# Mutating a minibinder against an SCP2 domain-containing protein

The target is an SCP2 domain-containing protein from Actinomycetes: MGFKDSAEVTKYIGGIFETAFEDEEIGPKLVATGLVVAFDFSDPEALVVIDMANKSVREGLEGGSPPTATMSMTAETGNGYWQGKVNLPLAMAKKKIKVDGNVASLLKLAPLGKKLYPSYIERLKNDGRDDLLV

The starting design is a 65-residue minibinder: SVEGLLSDNLPLIKAHPGYAELVFFLADEYEKAEGDGEVSEEDKAAFRRYIKGILRMLIRVIKAQ

The predicted pose of the binder on its target:
Amino acid sequence: MGFKDSAEVTKYIGGIFETAFEDEEIGPKLVATGLVVAFDFSDPEALVVIDMANKSVREGLEGGSPPTATMSMTAETGNGYWQGKVNLPLAMAKKKIKVDGNVASLLKLAPLGKKLYPSYIERLKNDGRDDLLV
Amino acid sequence: SVEGLLSDNLPLIKAHPGYAELVFFLADEYEKAEGDGEVSEEDKAAFRRYIKGILRMLIRVIKAQ
């Protein structure tokens, strides 16, 4: 059925970055970008903001640096993406994923994100969320 | 063509590992979409235009290094 509310979206999709920041290879690469990325989800509505330099994940725009880029998509699309089921540049070409801000900088994160798909899938399984598996 | 852009610039791309990883990711996603019978010809055509634009931009950024 999908994510219930913004708290679930933040927990699982924001949680990817919490795991990534702890990774010895990936974490330093994310921090070095200095990006502040807002993931603006719909259905349900959720705004997940990742501050790479500060290794922080927050819900909403308050309490930190303004986003340097925003990615907009449905929560269903976000769930599929983190399981390797969404072709990112194709989805962008079709405007299924919309990007505001520095596209080149955001795209540099995509190869790193691909390395995180197994961790996301494993967490869904470990949490008994087979309903979210695609 | 996407393939022509890649082959014409491959030594340059390989000399810049930070950009090389991105370019090869994009090339892989492009090949997946081209071979996918579930992706319409209209969507494939839009994707070719879109990814050529991105690749040209990245190549210009690399050359300016």
């Amino acid at each position: 059925m999908g994510f219930k509310d913004s708290a679930e979206v933040t927990k699982y999709i924001g949680g990817i970055f919490e795991t990534a920041f702890e990774d010895e290879e990936i974490g330093p690469k994310l921090v070095a970008t200095g990006l502040v990325v807002a993931f603006d989800f719909s259905d349900p509505e959720a705004l997940v903001v990742i501050d790479m330099a500060n290794k922080s994940v927050r819900e909403g725009l308050e309490g930190g640096s303004p986003p340097t880029a925003t990615m907009s998509m449905t929560a269903e699309t976000g769930n599929g993406y983190w399981q390797g089921k969404v072709n990112l540049p194709l989805a962008m070409a079709k405007k299924k994923i919309k990007v505001d801000g520095n596209v080149a900088s955001l795209l540099k994160l995509a190869p790193l994100g691909k390395k995180l798909y197994p961790s996301y899938i494993e967490r869904l399984k470990n949490d008994g969320r087979d309903d979210l598996l695609v | 063509s996407v393939e022509g852009l890649l082959s014409d610039n491959l030594p340059l791309i390989k000399a810049h590992p930070g950009y090389a990883e991105l370019v090869f990711f994009l090339a892989d996603e492009y090949e997946k979409a081209e071979g996918d019978g579930e992706v319409s010809e209209e969507d494939k055509a839009a994707f070719r235009r879109y990814i050529k634009g991105i690749l040209r931009m990245l190549i210009r950024v690399i050359k300016a290094q």

The target site includes loop residues V86 and N87, a helical stretch from L88 to K94, and further helical residues from V103 to K114. It presents nonpolar side chains such as P89, L90, L107 and P111 alongside the lysines K94, K108 and K114. The binder meets it mainly with helices 2 and 3. Below, residues numbered up to 65 are the binder's, and higher numbers are the target's.

All structures and binding changes here are computed by a model, not measured. Each candidate is compared with the reference, the best design so far, which is initially the starting design.

## F to Y at position 47

F47, on helix 3, rests against the target's P89 and L90. Changing it to Y is expected to hurt binding greatly. Y47 keeps both contacts and adds a hydrogen bond to N87, so the loss may reflect a poor fit for the longer side chain.

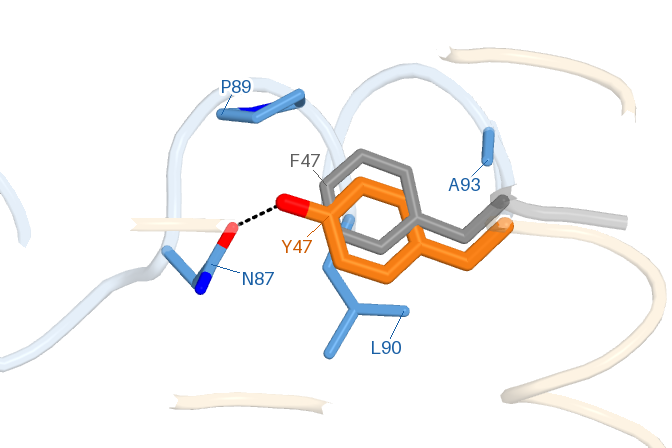
F to Y at position 47, with the old side chain in gray, the new one in orange, and target N87, P89, L90 and A93 in blue. Only one of the repeated predictions is pictured each time, with dashes for its possible hydrogen bonds; the text goes by what most predictions agree on, which may be fewer bonds.

## M to S at position 57

Farther along helix 3, M57 touches the target's A104. With S here, predicted binding hardly moves, and the reference stays. S57 has no lasting target contact, which suggests that the original one contributes little.

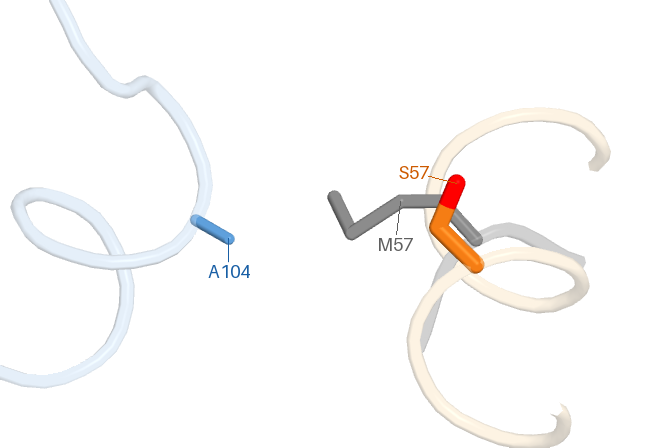
M to S at position 57, beside target A104.

## E to Y at position 21

E21, on helix 2, lies against the target's P111. The mutation to Y is expected to hurt. Y21 still meets P111 and forms a hydrogen bond to the K108 backbone, but this may not repay the added bulk or the loss of negative charge near the target's lysines.

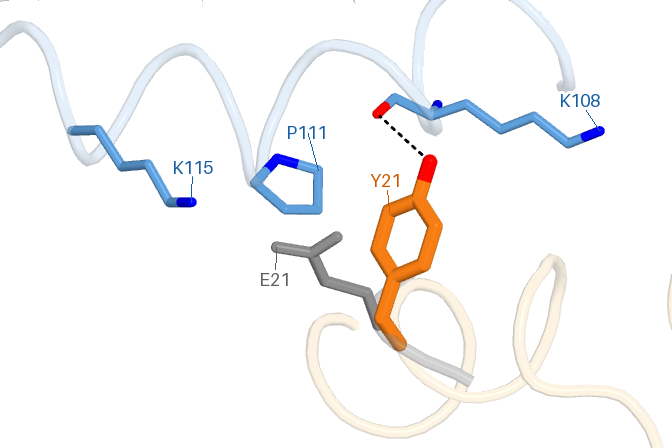
E to Y at position 21, with target K108, P111 and K115.

## E to Q at position 29

E29, on helix 2, contacts the target's N87 and P89, with both backbone and side-chain hydrogen bonds to N87. Substituting Q is expected to make little difference. Q29 keeps the packing and the backbone bond, so the charge and the side-chain bond appear dispensable.

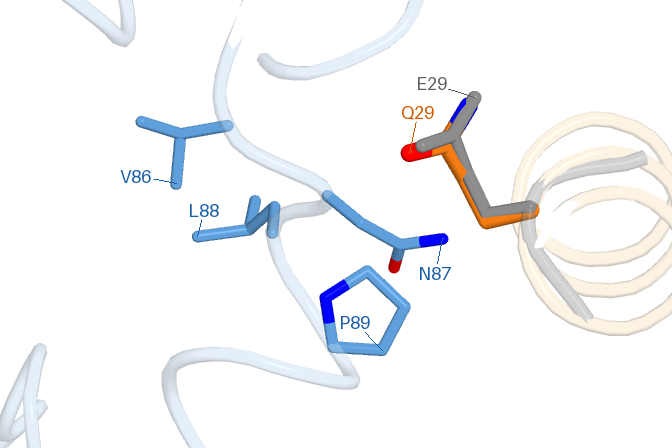
E to Q at position 29, near target V86, N87, L88 and P89.

## F to I at position 25

The ring of F25, on helix 2, covers the target's A110 and P111. An I in its place is expected to hurt severely. I25 reaches only P111, and the binder's K32 no longer sits near the like-charged K114. Easing that repulsion should be favorable, so the cost may lie in how the branched side chain fits this particular reference.

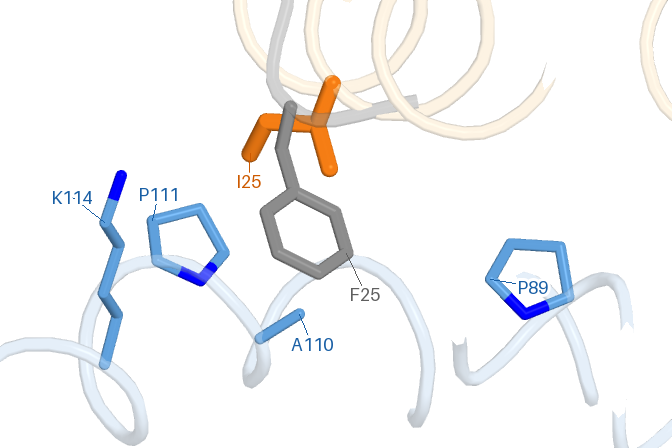
F to I at position 25, with target P89, A110, P111 and K114.

## E to Y at position 29

This candidate returns to E29, which hydrogen-bonds to the target's N87 and touches P89. Y is expected to hurt by a wide margin. It keeps the same contacts as the harmless Q, so these do not explain the result; the ring may simply be too bulky beside the target loop.

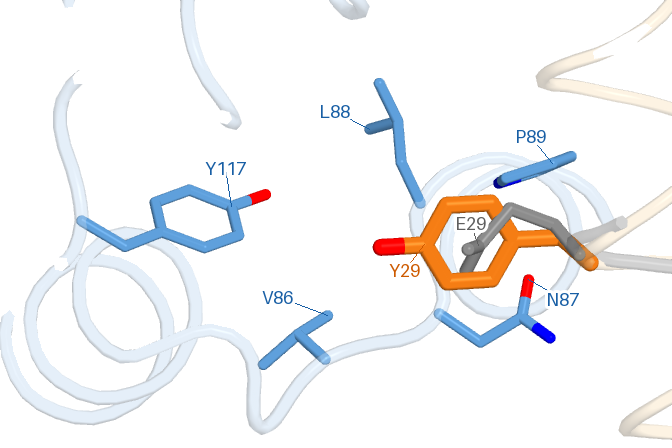
E to Y at position 29, with target V86 to P89 and Y117.

## F to T at position 47

The reference is still the starting design, with F47 against the target's P89 and L90. Replacing it with T is expected to help, and this candidate becomes the reference. T47 holds both contacts, while F25 gains contact with L88 and E29 forms a hydrogen bond to the L88 backbone. Since Y also carries a hydroxyl, size is the likelier distinction: a small residue may let helix 2 settle against the target.

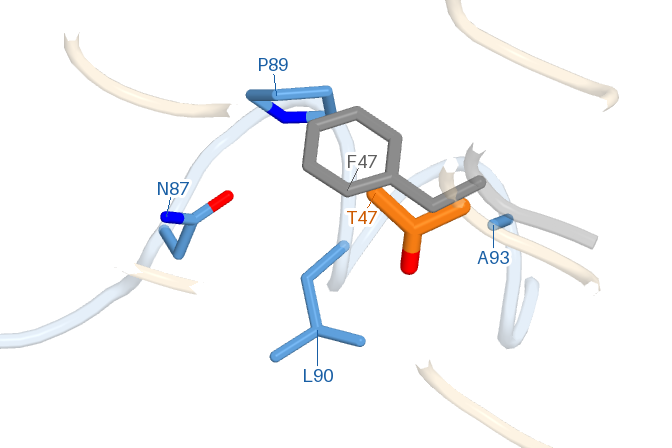
F to T at position 47, facing target N87, P89, L90 and A93.

## A to K at position 46

A46, on helix 3, only grazes the target's A93. The mutation to K is expected to be neutral and is not kept. K46 makes the same marginal contact, as might be anticipated at the edge of an interface.

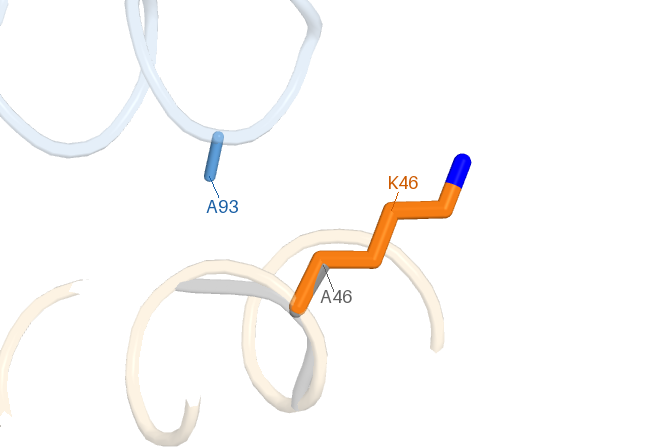
A to K at position 46, beside target A93.

## Y to E at position 19

In the reference, Y19 on helix 2 leans on the target's K108. E is expected neither to help nor to hurt, so Y remains. E19 keeps the contact and forms a salt bridge with K108, which may only offset the loss of the ring.

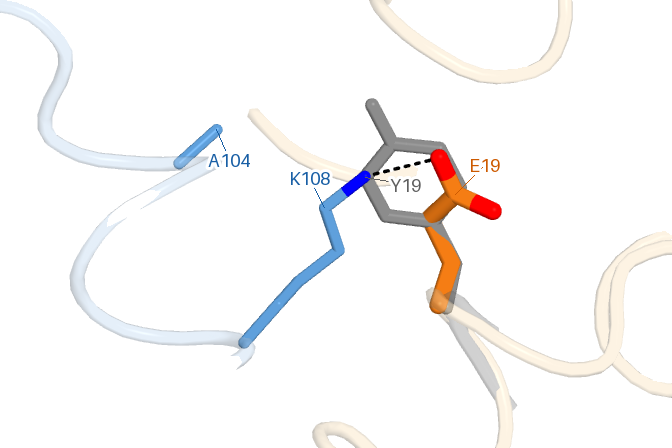
Y to E at position 19, with target A104 and K108.

## F to V at position 25

With T47 present, F25 touches the target's L88, A110, P111 and K114. Changing it to V leaves predicted binding about level. V25 retains P111 and K114, and the close approach of K32 to K114 disappears. The contacts do not explain why V is tolerated when the similar I is costly, but the two are made in different references, and T47 may lessen the need for the ring.

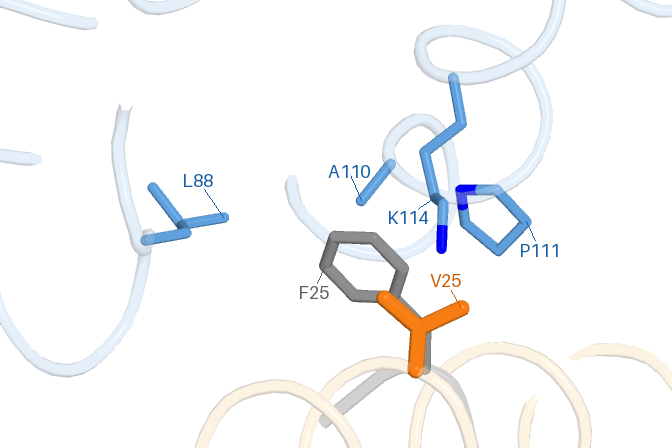
F to V at position 25, with target L88, A110, P111 and K114.

## L to I at position 22

L22, on helix 2, sits against the target's L107 and K108. No appreciable change is expected from its isomer I. I22 preserves both contacts, although Y19 loses touch with K108. An aliphatic side chain of this size seems sufficient.

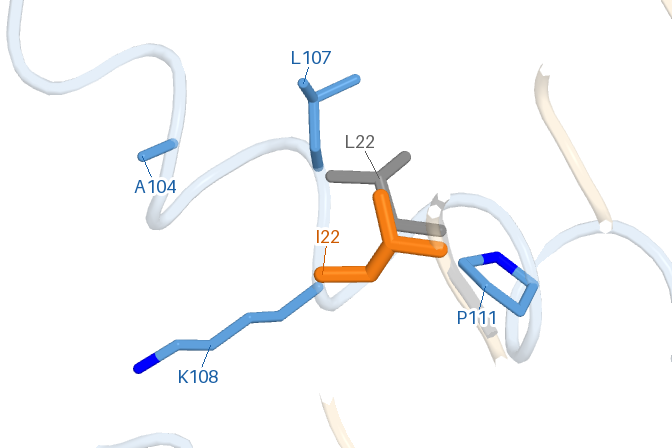
L to I at position 22, among target A104, L107, K108 and P111.

## F to T at position 25

The reference still has F25 spanning the target's L88, A110, P111 and K114. A T here is expected to have little effect and is not carried forward. T25 merely brushes P111 and K114, and E29 loses its packing with N87 and its bond to the L88 backbone. The repulsive pairing of K32 with K114 also goes, which may partly compensate in this reference.

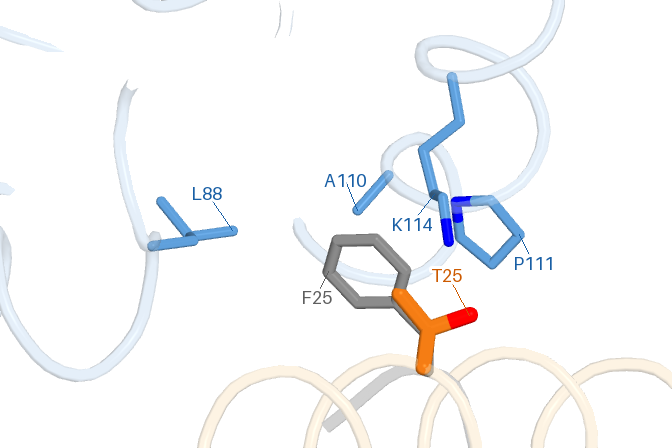
F to T at position 25, near target L88, A110, P111 and K114.

## Y to W at position 19

Y19 contacts only K108 on the target. Enlarging it to W is expected to help, and W19 joins T47 in the reference. The new ring reaches A104 as well as K108, while F25 gives up L88. The broader nonpolar surface probably supplies a gain that the salt bridge from E does not.

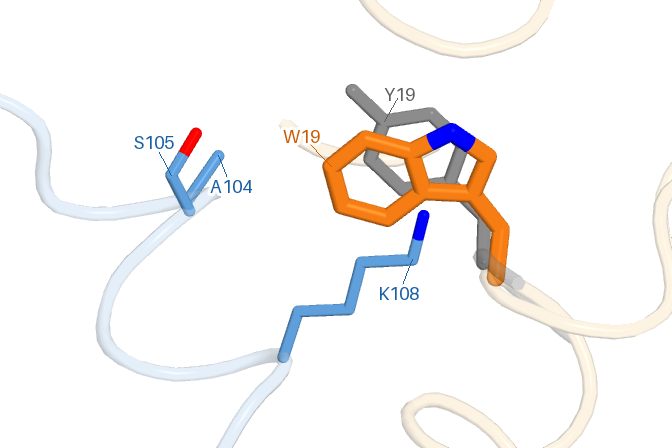
Y to W at position 19, with target A104, S105 and K108.

## I to M at position 51

I51, on helix 3, touches the target's P89. The mutation to M is expected to help and is carried into the reference. M51 still meets P89, and the binder's L26 now does too, although E29 no longer lies against N87. A flexible, unbranched side chain may allow a snugger fit around the proline ring.

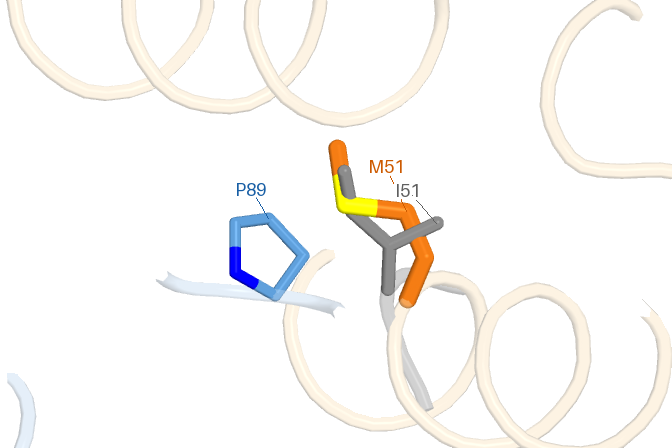
I to M at position 51, beside target P89.

## L to M at position 26

L26, on helix 2, is now part of the cluster around the target's P89. With M, binding is expected to stay much the same, and L is retained. M26 extends to L88 as well, but I54 loses L107, so the changes may cancel.

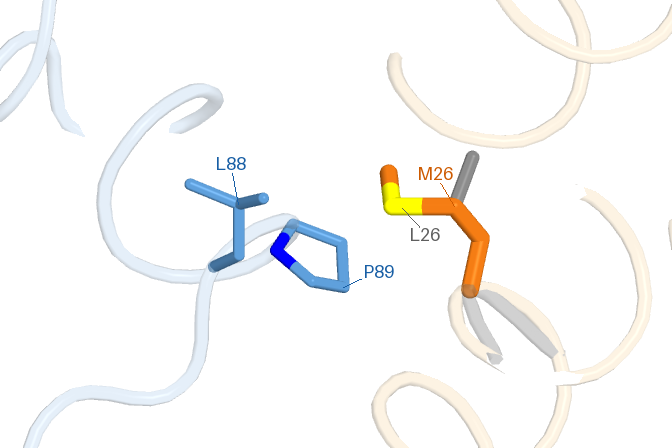
L to M at position 26, with target L88 and P89.

## V to I at position 61

V61, near the end of helix 3, scarcely reaches the target's A104. Lengthening it to I makes no clear predicted difference. I61 remains peripheral, and the binder's L58 loses contact with A104, apparently at little cost.

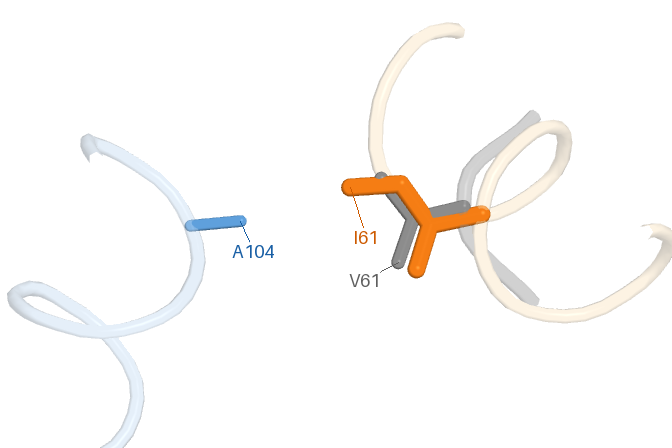
V to I at position 61, near target A104.

## E to D at position 21

E21 still rests on the target's P111. The shorter D is expected to serve about equally well, leaving the reference unchanged. D21 keeps the contact and the charge. Set beside the result for Y, this suggests a preference for a modestly sized or acidic residue.

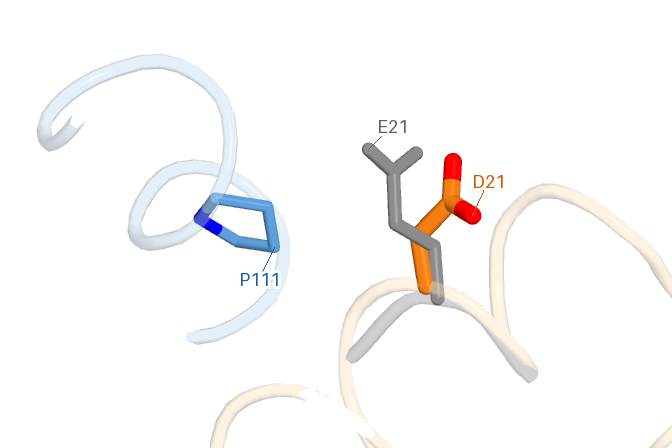
E to D at position 21, beside target P111.

## L to F at position 22

L22 contacts the target's L107 and K108. Introducing F is expected to hurt, so L stays. F22 adds P111 to those contacts, but L26 loses P89, I54 loses L107 and L58 loses A104. Unlike the compact I, the ring probably props other parts of the binder away from the target.

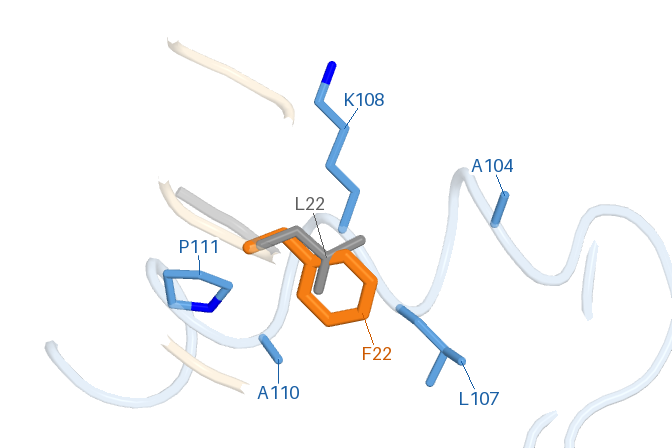
L to F at position 22, with target A104, L107, K108, A110 and P111.

## The final design and what the target favors

The best design combines F to T at position 47, Y to W at position 19 and I to M at position 51. Together they are expected to help binding greatly relative to the start, and the interface is predicted with confidence.

Its sequence is: SVEGLLSDNLPLIKAHPGWAELVFFLADEYEKAEGDGEVSEEDKAATRRYMKGILRMLIRVIKAQ

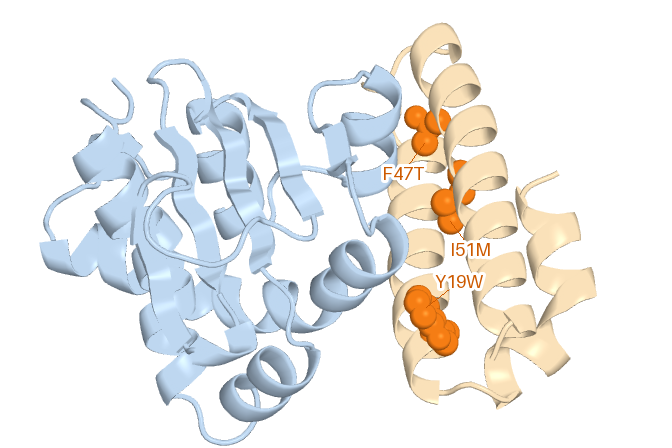
The final complex, with the target in pale blue, the binder in pale orange and the side chains that differ from the start as orange spheres.

Around the target's P89, the predictions favor a small residue at binder position 47, a flexible M at 51, and L or M at 26. Position 29 accepts E or Q, both of which keep the backbone hydrogen bond to N87. Around the target's A104 to P111, the predictions favor W at 19, L or I at 22, and E or D at 21. F at 25 is a safe choice, although V and T are tolerated once T47 is present.

The modelled interface also uses V39 against L90, Y50 against M92 and A93, I54 against L107, and a salt bridge from D43 to K94, though no candidate tests these positions. The mutations tried at 46, 57 and 61 matter little.

The predictions argue against Y at 21, 29 or 47, F at 22, and I at 25, at least alongside F47. An added hydrogen bond or salt bridge does not by itself improve predicted binding here; the favored side chains appear to be those that fit their own space while letting the rest of the binder lie close to the target.